# Antibody Fv edits against a Streptomycetaceae acyl carrier protein

Target acyl carrier protein: MTTTRYAHLTHRLVHKFQVDPAVIHPEASLSDLELDSLAVVELTMTLQDDWGISLDNSETPPGTTLSQLLSMAAQAPPLNP

Starting Fv, numbered sequentially along each chain: VH: EVQLQQSGAELVKPGASVKLSCKASGYTSDVYDMYWVKQRPGQGPEWIGEIDNLLNELKFNEKFKSKATLTVDKSSSTAYIQLSSLTSEDSAVYYCSSVELNTPLVTLTDYWGQGTTLTVSS VL: DVVMTQTPKFLLVSAGDRVTITCKASQSISDFLAWYQQKPGQSPKLLIYYADVRYTGVPDRFTGSGYGTDFTFTISAVQAEDLAVYFCQQQQSYPPTFGGGTKLEIK

Predicted starting complex, target first:
Amino acid sequence: MTTTRYAHLTHRLVHKFQVDPAVIHPEASLSDLELDSLAVVELTMTLQDDWGISLDNSETPPGTTLSQLLSMAAQAPPLNP
Amino acid sequence: EVQLQQSGAELVKPGASVKLSCKASGYTSDVYDMYWVKQRPGQGPEWIGEIDNLLNELKFNEKFKSKATLTVDKSSSTAYIQLSSLTSEDSAVYYCSSVELNTPLVTLTDYWGQGTTLTVSS
Amino acid sequence: DVVMTQTPKFLLVSAGDRVTITCKASQSISDFLAWYQQKPGQSPKLLIYYADVRYTGVPDRFTGSGYGTDFTFTISAVQAEDLAVYFCQQQQSYPPTFGGGTKLEIK
Repeated sequence: MTTTRYAHLTHRLVHKFQVDPAVIHPEASLSDLELDSLAVVELTMTLQDDWGISLDNSETPPGTTLSQLLSMAAQAPPLNP
Repeated sequence: EVQLQQSGAELVKPGASVKLSCKASGYTSDVYDMYWVKQRPGQGPEWIGEIDNLLNELKFNEKFKSKATLTVDKSSSTAYIQLSSLTSEDSAVYYCSSVELNTPLVTLTDYWGQGTTLTVSS
Repeated sequence: DVVMTQTPKFLLVSAGDRVTITCKASQSISDFLAWYQQKPGQSPKLLIYYADVRYTGVPDRFTGSGYGTDFTFTISAVQAEDLAVYFCQQQQSYPPTFGGGTKLEIK
């Protein structure tokens, strides 16, 4: 499901957050995607619902990469145990 | 275009083990999962487990944790499933499958092997 | 595990009929639902993913909808080649689980 999660994340980034698809890759950081702090909070909340997991906003600093988000999601507890 | 070629049908005795293979070719991206599915006649498929290429993580259905071992030989691009302590409940068609994200197109593609029939003699 | 309740189990229809198949999840799965077609003697083929996105090359008569727990798959005008078993699968939570299937037969 990691590929399915990443594909869905890229779809959200392009269509909800207007990120240029050309800059999206697993090693891109949130700052590389030009997401400000409010956008990062909105993204984190969106991913919790989409992936059915709990993500801590304090664990998503601007240097966090997309592959790191996916790794955090792979090890995160289910949303609302 | 990805192709998944599975090993041939197996007829085995109860209590034995078997190792099934799935050789992959044609990936255009490093972002893909490879996973295994069990299907008994007249029943819905059951997901066994996966290995993803991006994180190199193994995930299992707990139902199959003691039954199945998943490995990948990256040098030959071949995934393996080993099934142990076989019983008649293990008789099924086993599929390997893969989901690939084609970049930069951001397009998801889905591939299935032809299936391997495993028969455990009663 | 997330239980996928798929209905109906069997449909016998005429060519040109509209077919509706439903899947209900035991918990919210967002839009992480796929629909597969499996023709006799073949591997499953993906038709719909993310609840409503048609896979490449899938004819327009196949559509999906839903969010959360209730999902619908529709064939707007069934053709003889659509004879198959259809499965939903949730892809949000490990293990990704399948519905029990719907066998579609054409008169």

All structures and effects are computed by comparing modelled interfaces, and none was measured.

## Round 1: VH Y32S + VH E50I + VL Q92L + VL S93W

Predicted affinity fell sharply with these edits. VH I50 could not replace the glutamate's hydrogen bond to the target M1 backbone, and VL L92 lost the glutamine's bonds to the target D49 and D50 backbones. VH S32 hardly reached target T3. VL W93 added packing on target G52, apparently too little to offset the lost polar contacts.

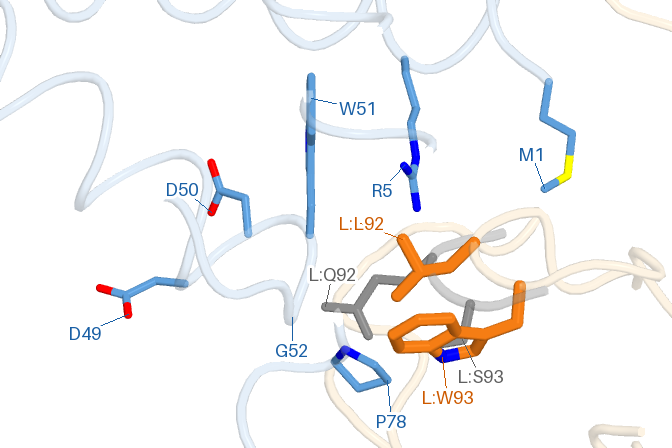
VL Q92L + S93W near target R5 and D49 to G52, with old side chains gray, new ones orange and target residues blue. Here and below, any dashes link polar atoms that lie close in one sampled model; only those that persist from model to model count as bonds in the text.

## Round 2: VH K59I

VH K59I underperformed the baseline in silico. The lysine in CDR-H2 had hydrogen-bonded to the target A74 backbone, whereas isoleucine, shorter and lacking a side-chain donor, made no lasting contact. VH V31 also left target T3.

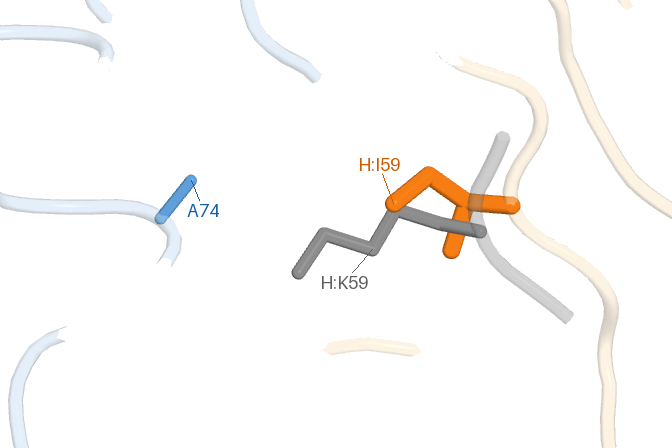
VH K59I beside target A74.

## Round 3: VL Q91F + VL Y94L

The predicted effect of this CDR-L3 pair was negative. VL F91 packed against target M1 and T3, but VL L94 gave up the tyrosine's contact with M1. The binder shifted, pulling VH V31 and Y32 off target T3, so the added bulk may have come at the expense of CDR-H1.

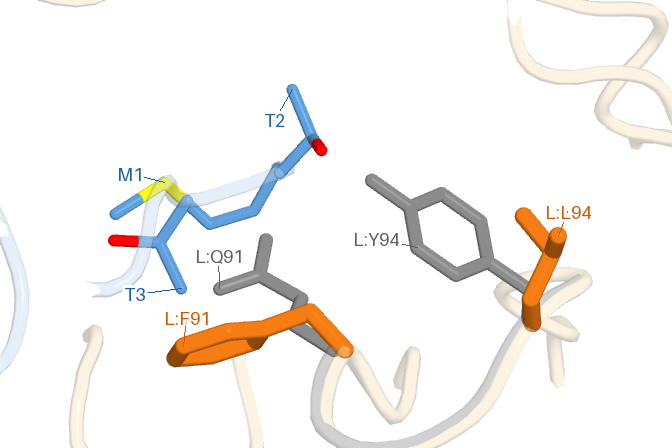
VL Q91F + Y94L near target M1, T2 and T3, with the old binder overlaid on the new pose.

## Round 4: VL Y50H + VL Q92F

These edits were expected to reduce affinity. VL H50 lay against target A7 and H8 without the tyrosine's backbone hydrogen bonds. VL F92 packed on target D50, W51 and G52 but lost the polar links to R5, D49 and D50. VL S30 also released target D50, suggesting that packing was a poor substitute for hydrogen bonding at this acidic patch.

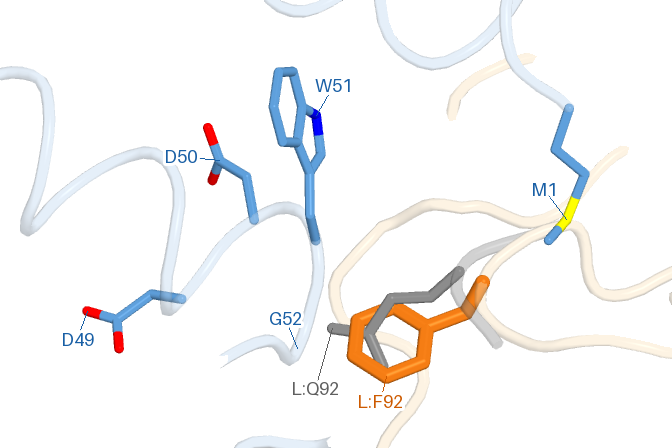
VL Q92F beside target D49 to G52.

## Round 5: VH L101F

Predicted affinity rose with VH L101F. The CDR-H3 leucine had rested on target Y6 and A7, and phenylalanine kept that packing while extending to T10, a helical turn further on. The larger ring probably covered this uncharged surface more fully. The edit entered the baseline.

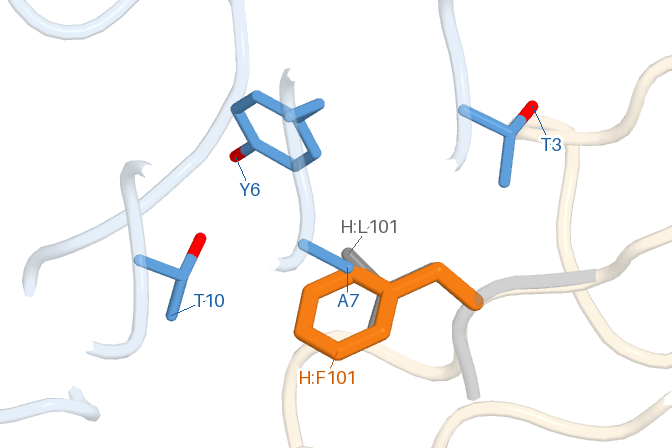
VH L101F against target Y6, A7 and T10.

## Round 6: VH D52E + VL Y50R

This pair left predicted affinity about level. The longer VH E52 gained a hydrogen bond to target T2. VL R50 stayed on target H8, but lost the tyrosine's backbone bonds and brought a positive charge near target R12. Gains and losses may have cancelled, and the baseline stood.

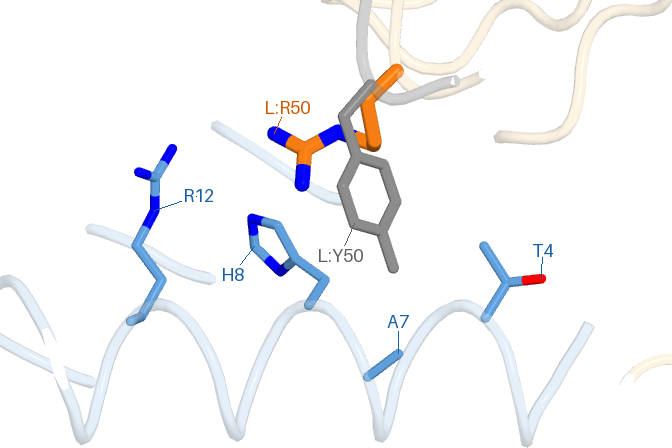
VL Y50R near target T4, H8 and R12.

## Round 7: VL S30K

VL S30K had a negative predicted effect. The CDR-L1 lysine formed a salt bridge with target D49 but lost the serine's hydrogen bond to D50. Neighbouring VL D31 lost its bond to target H8, and VL F32 left T4. The short hydroxyl apparently suited this site better than a long, charged side chain.

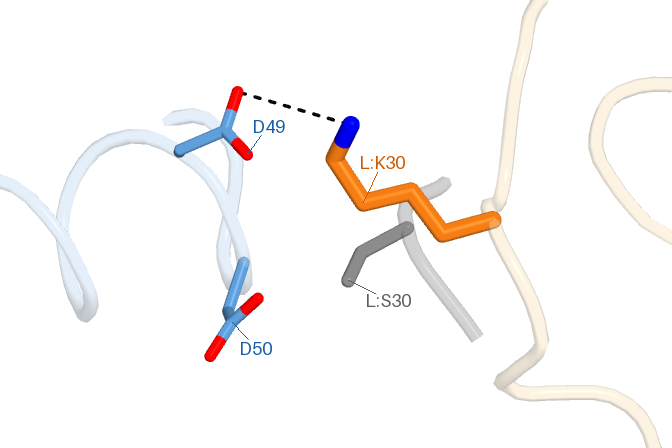
VL S30K beside target D49 and D50.

## Round 8: VH D52E + VL S30Q

The pair underperformed by a wide margin in silico. VL Q30 only grazed target D50, and VH E52 this time had no stable contact. VH Y32 and D33 also lost hydrogen bonds around target T2 and T3. Since D52E had appeared in a neutral pair, losing the serine was a plausible cause, though it was not isolated here.

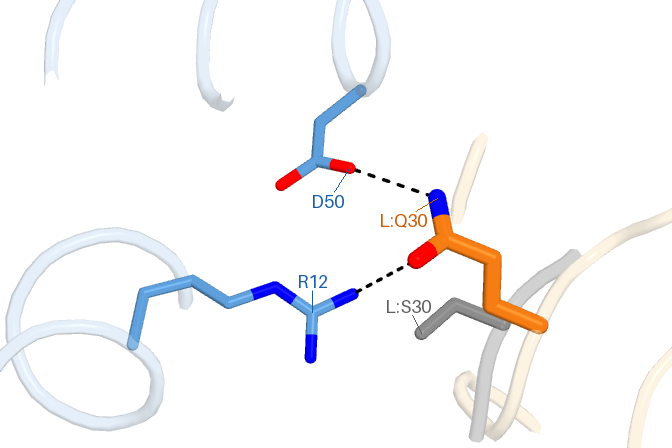
VL S30Q near target R12 and D50, with the old binder overlaid on the new pose.

## Round 9: VH T103A + VL F32L

Together these edits were expected to enhance affinity. VH A103 kept the contact with target I24 and added Y6. VL L32 retained target H8 but shed the ring's packing on T4, D50 and W51, while VL D31 gained a salt bridge with target R12. Smaller side chains may have let the loops settle better, even though VL Q92 lost its bonds to target D49 and D50. Both edits were carried forward.

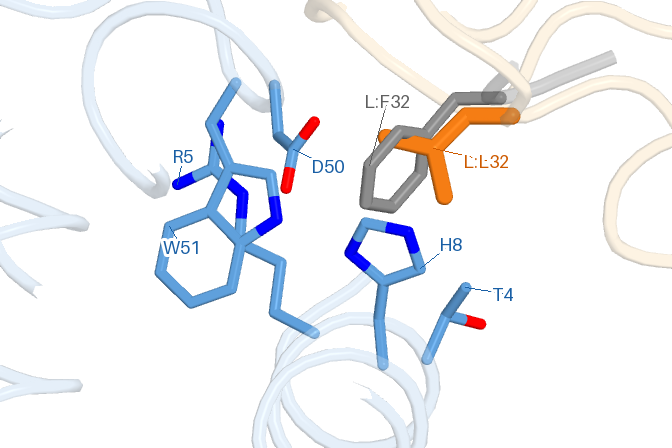
VL F32L among target T4, H8, D50 and W51.

## Round 10: VH Y32W + VL Y94H

The predicted effect was neutral, and neither edit was kept. VH W32 preserved the hydrogen bond to target T3, which used the binder's backbone and so did not require tyrosine. VL H94 lost the bond to target M1 and most of the packing there; the contacts did not show why this cost so little.

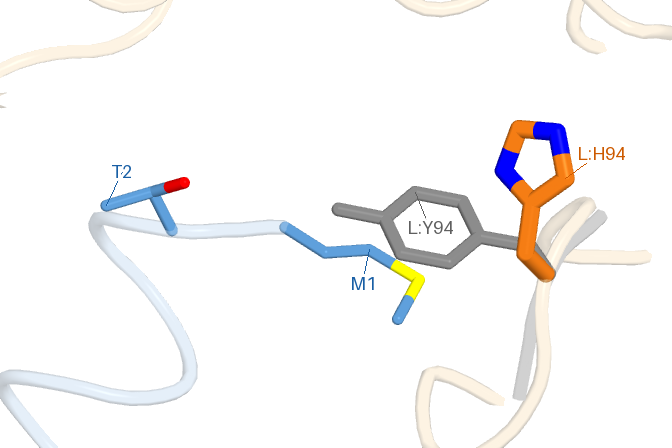
VL Y94H near target M1 and T2.

## Round 11: VL S30K

On the updated baseline, VL S30K again lowered predicted affinity. Lysine touched target D49, now without a salt bridge, and gave up the serine's bond and packing with D50. That hydrogen bond was lost in both lysine rounds, supporting a role for the hydroxyl.

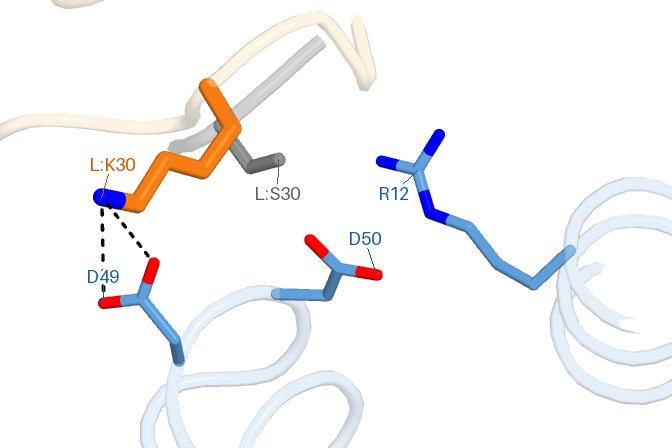
VL S30K near target R12, D49 and D50.

## Round 12: VL Y50L + VL Y94D

These edits roughly matched the baseline in silico and were not retained. VL L50 kept packing on target H8 and H11 without the tyrosine's backbone bonds, and VL D94 scarcely met target M1. VL Q92 regained a bond to the target D50 backbone, perhaps compensating. Neither tyrosine appeared essential.

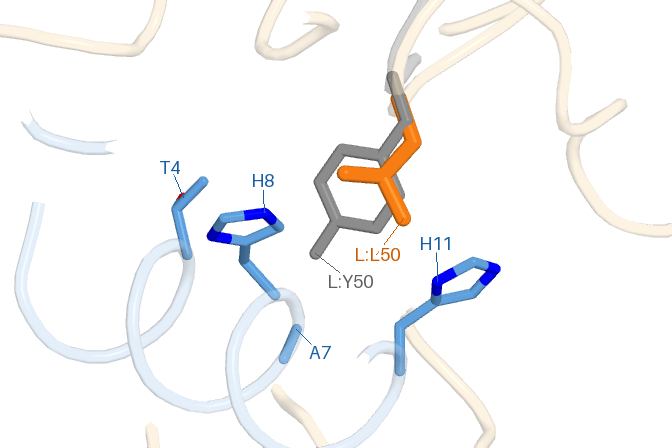
VL Y50L beside target T4, A7, H8 and H11.

## Round 13: VH L55G + VL Y50I + VL Q92S + VL S93N

This set outperformed the baseline in silico. VL I50 packed on target H8 and H11. VL S92 exchanged contacts with target R5 and W51 for a hydrogen bond to the D50 backbone, while VL N93 remained peripheral. VH G55 gave up packing on target T2, L70 and S71.

Elsewhere, VL S30 gained a bond to target R12, VL L32 met D50 and VL Y94 met R5, as VH V31 and Y32 lost contacts. A better light-chain fit may have outweighed the heavy-chain losses, but no single edit could be credited. The whole set joined the baseline.

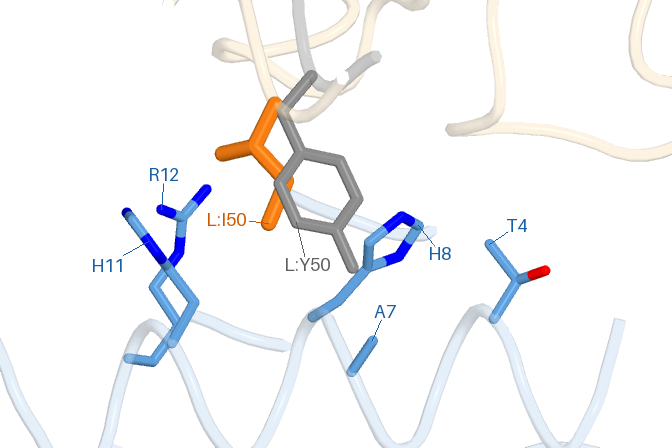
VL Y50I near target T4, A7, H8 and H11.

## Round 14: VH E57R

Predicted affinity barely moved with VH E57R. Arginine reached target T2 with a hydrogen bond where glutamate had made no lasting contact. The cost of ordering a flexible side chain may have offset the bond, and the baseline stayed.

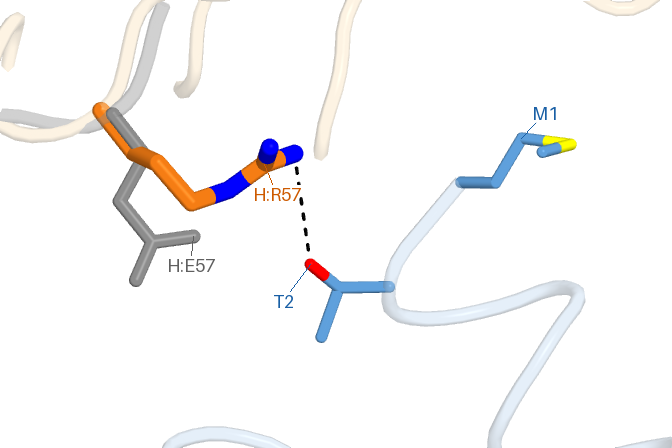
VH E57R beside target M1 and T2.

## Round 15: VH V99L + VH A103P + VH P104L + VL S92R

This combination was expected to reduce affinity greatly. VH L99 still packed on target T3, but P103 lost target I24 and L104 made no stable contact. VL R92 bonded to the target D49 and D50 backbones, while VL S30 lost target R12. Moving the proline may have distorted CDR-H3, although the edits could not be separated.

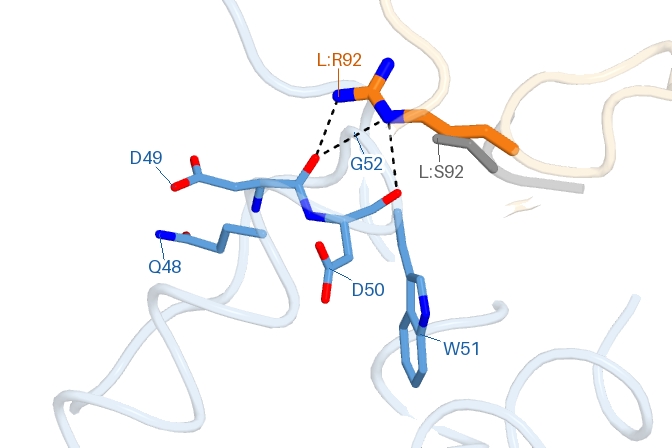
VL S92R beside target D49, D50 and W51.

## Round 16: VH A103E + VL L32F

The predicted effect was strongly negative. VH E103 left target Y6 and I24 for H25, plausibly because a carboxylate suited that hydrophobic patch poorly. VL F32 added packing on target W51, yet the pair gained nothing overall from it.

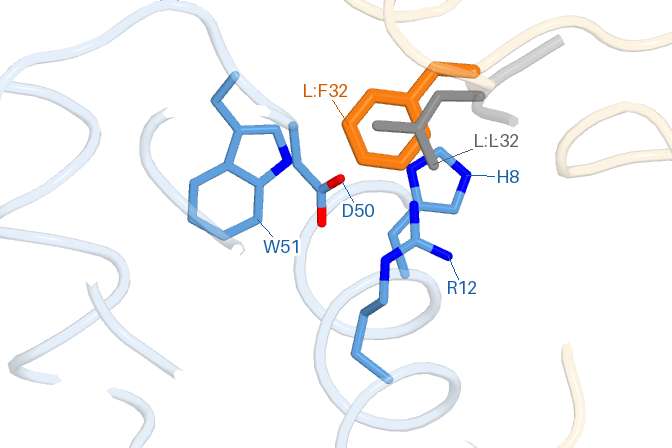
VL L32F near target H8, D50 and W51.

## Round 17: VL L32F + VL S92Q

Restoring these starting residues made predicted affinity fall steeply. Both packed on target W51, and VL Q92 kept the D50 backbone bond. However, VL S30 lost target R12, VL Y94 lost R5 and VH K59 lost A74. Bulk near target W51 may have displaced these contacts.

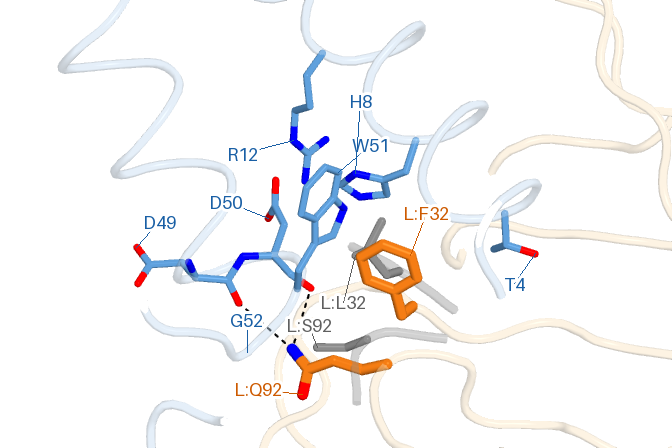
VL L32F + S92Q around target H8, D50 and W51.

## Final design

The best design came from round 13 and carried VH L55G + L101F + T103A and VL F32L + Y50I + Q92S + S93N. It far outperformed the start in silico, with a confidently modelled interface.

Final Fv: VH: EVQLQQSGAELVKPGASVKLSCKASGYTSDVYDMYWVKQRPGQGPEWIGEIDNLGNELKFNEKFKSKATLTVDKSSSTAYIQLSSLTSEDSAVYYCSSVEFNAPLVTLTDYWGQGTTLTVSS VL: DVVMTQTPKFLLVSAGDRVTITCKASQSISDLLAWYQQKPGQSPKLLIYIADVRYTGVPDRFTGSGYGTDFTFTISAVQAEDLAVYFCQQQSNYPPTFGGGTKLEIK

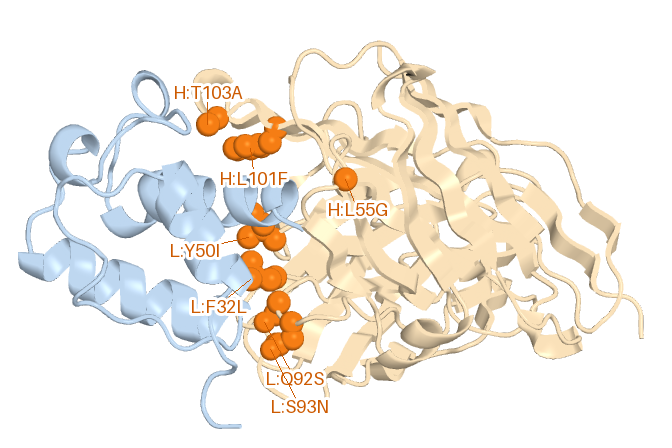
The final complex, with the target pale blue, the binder pale orange and side chains differing from the start as orange spheres.

## What the predictions favor

Along the target's first helix, the predictions favored hydrophobic cover: an aromatic VH F101 over Y6, A7 and T10, and a small VH A103 against Y6 and I24. Aliphatic VL L32 on target H8 and VL I50 on H8 and H11 also fitted, though both arrived with other edits.

Around target R12 and D50, short polar side chains were preferred. VL S30 bonded to both, VL D31 paired with R12, and VL S92 reached the D50 backbone. VH K59 supplied a donor to the target A74 backbone. The target's N-terminus was held by hydrogen bonds from VH D33 and E50 and by packing from VH Y35 and V99 and VL Y94 and P96, although VL 94 tolerated some changes.

The clearest edits to avoid were lysine at VL 30 and isoleucine at VH 59, each unfavorable on its own. Evidence from combined edits also argued against bulky residues at VL 32 and 92, and against glutamate or proline at VH 103.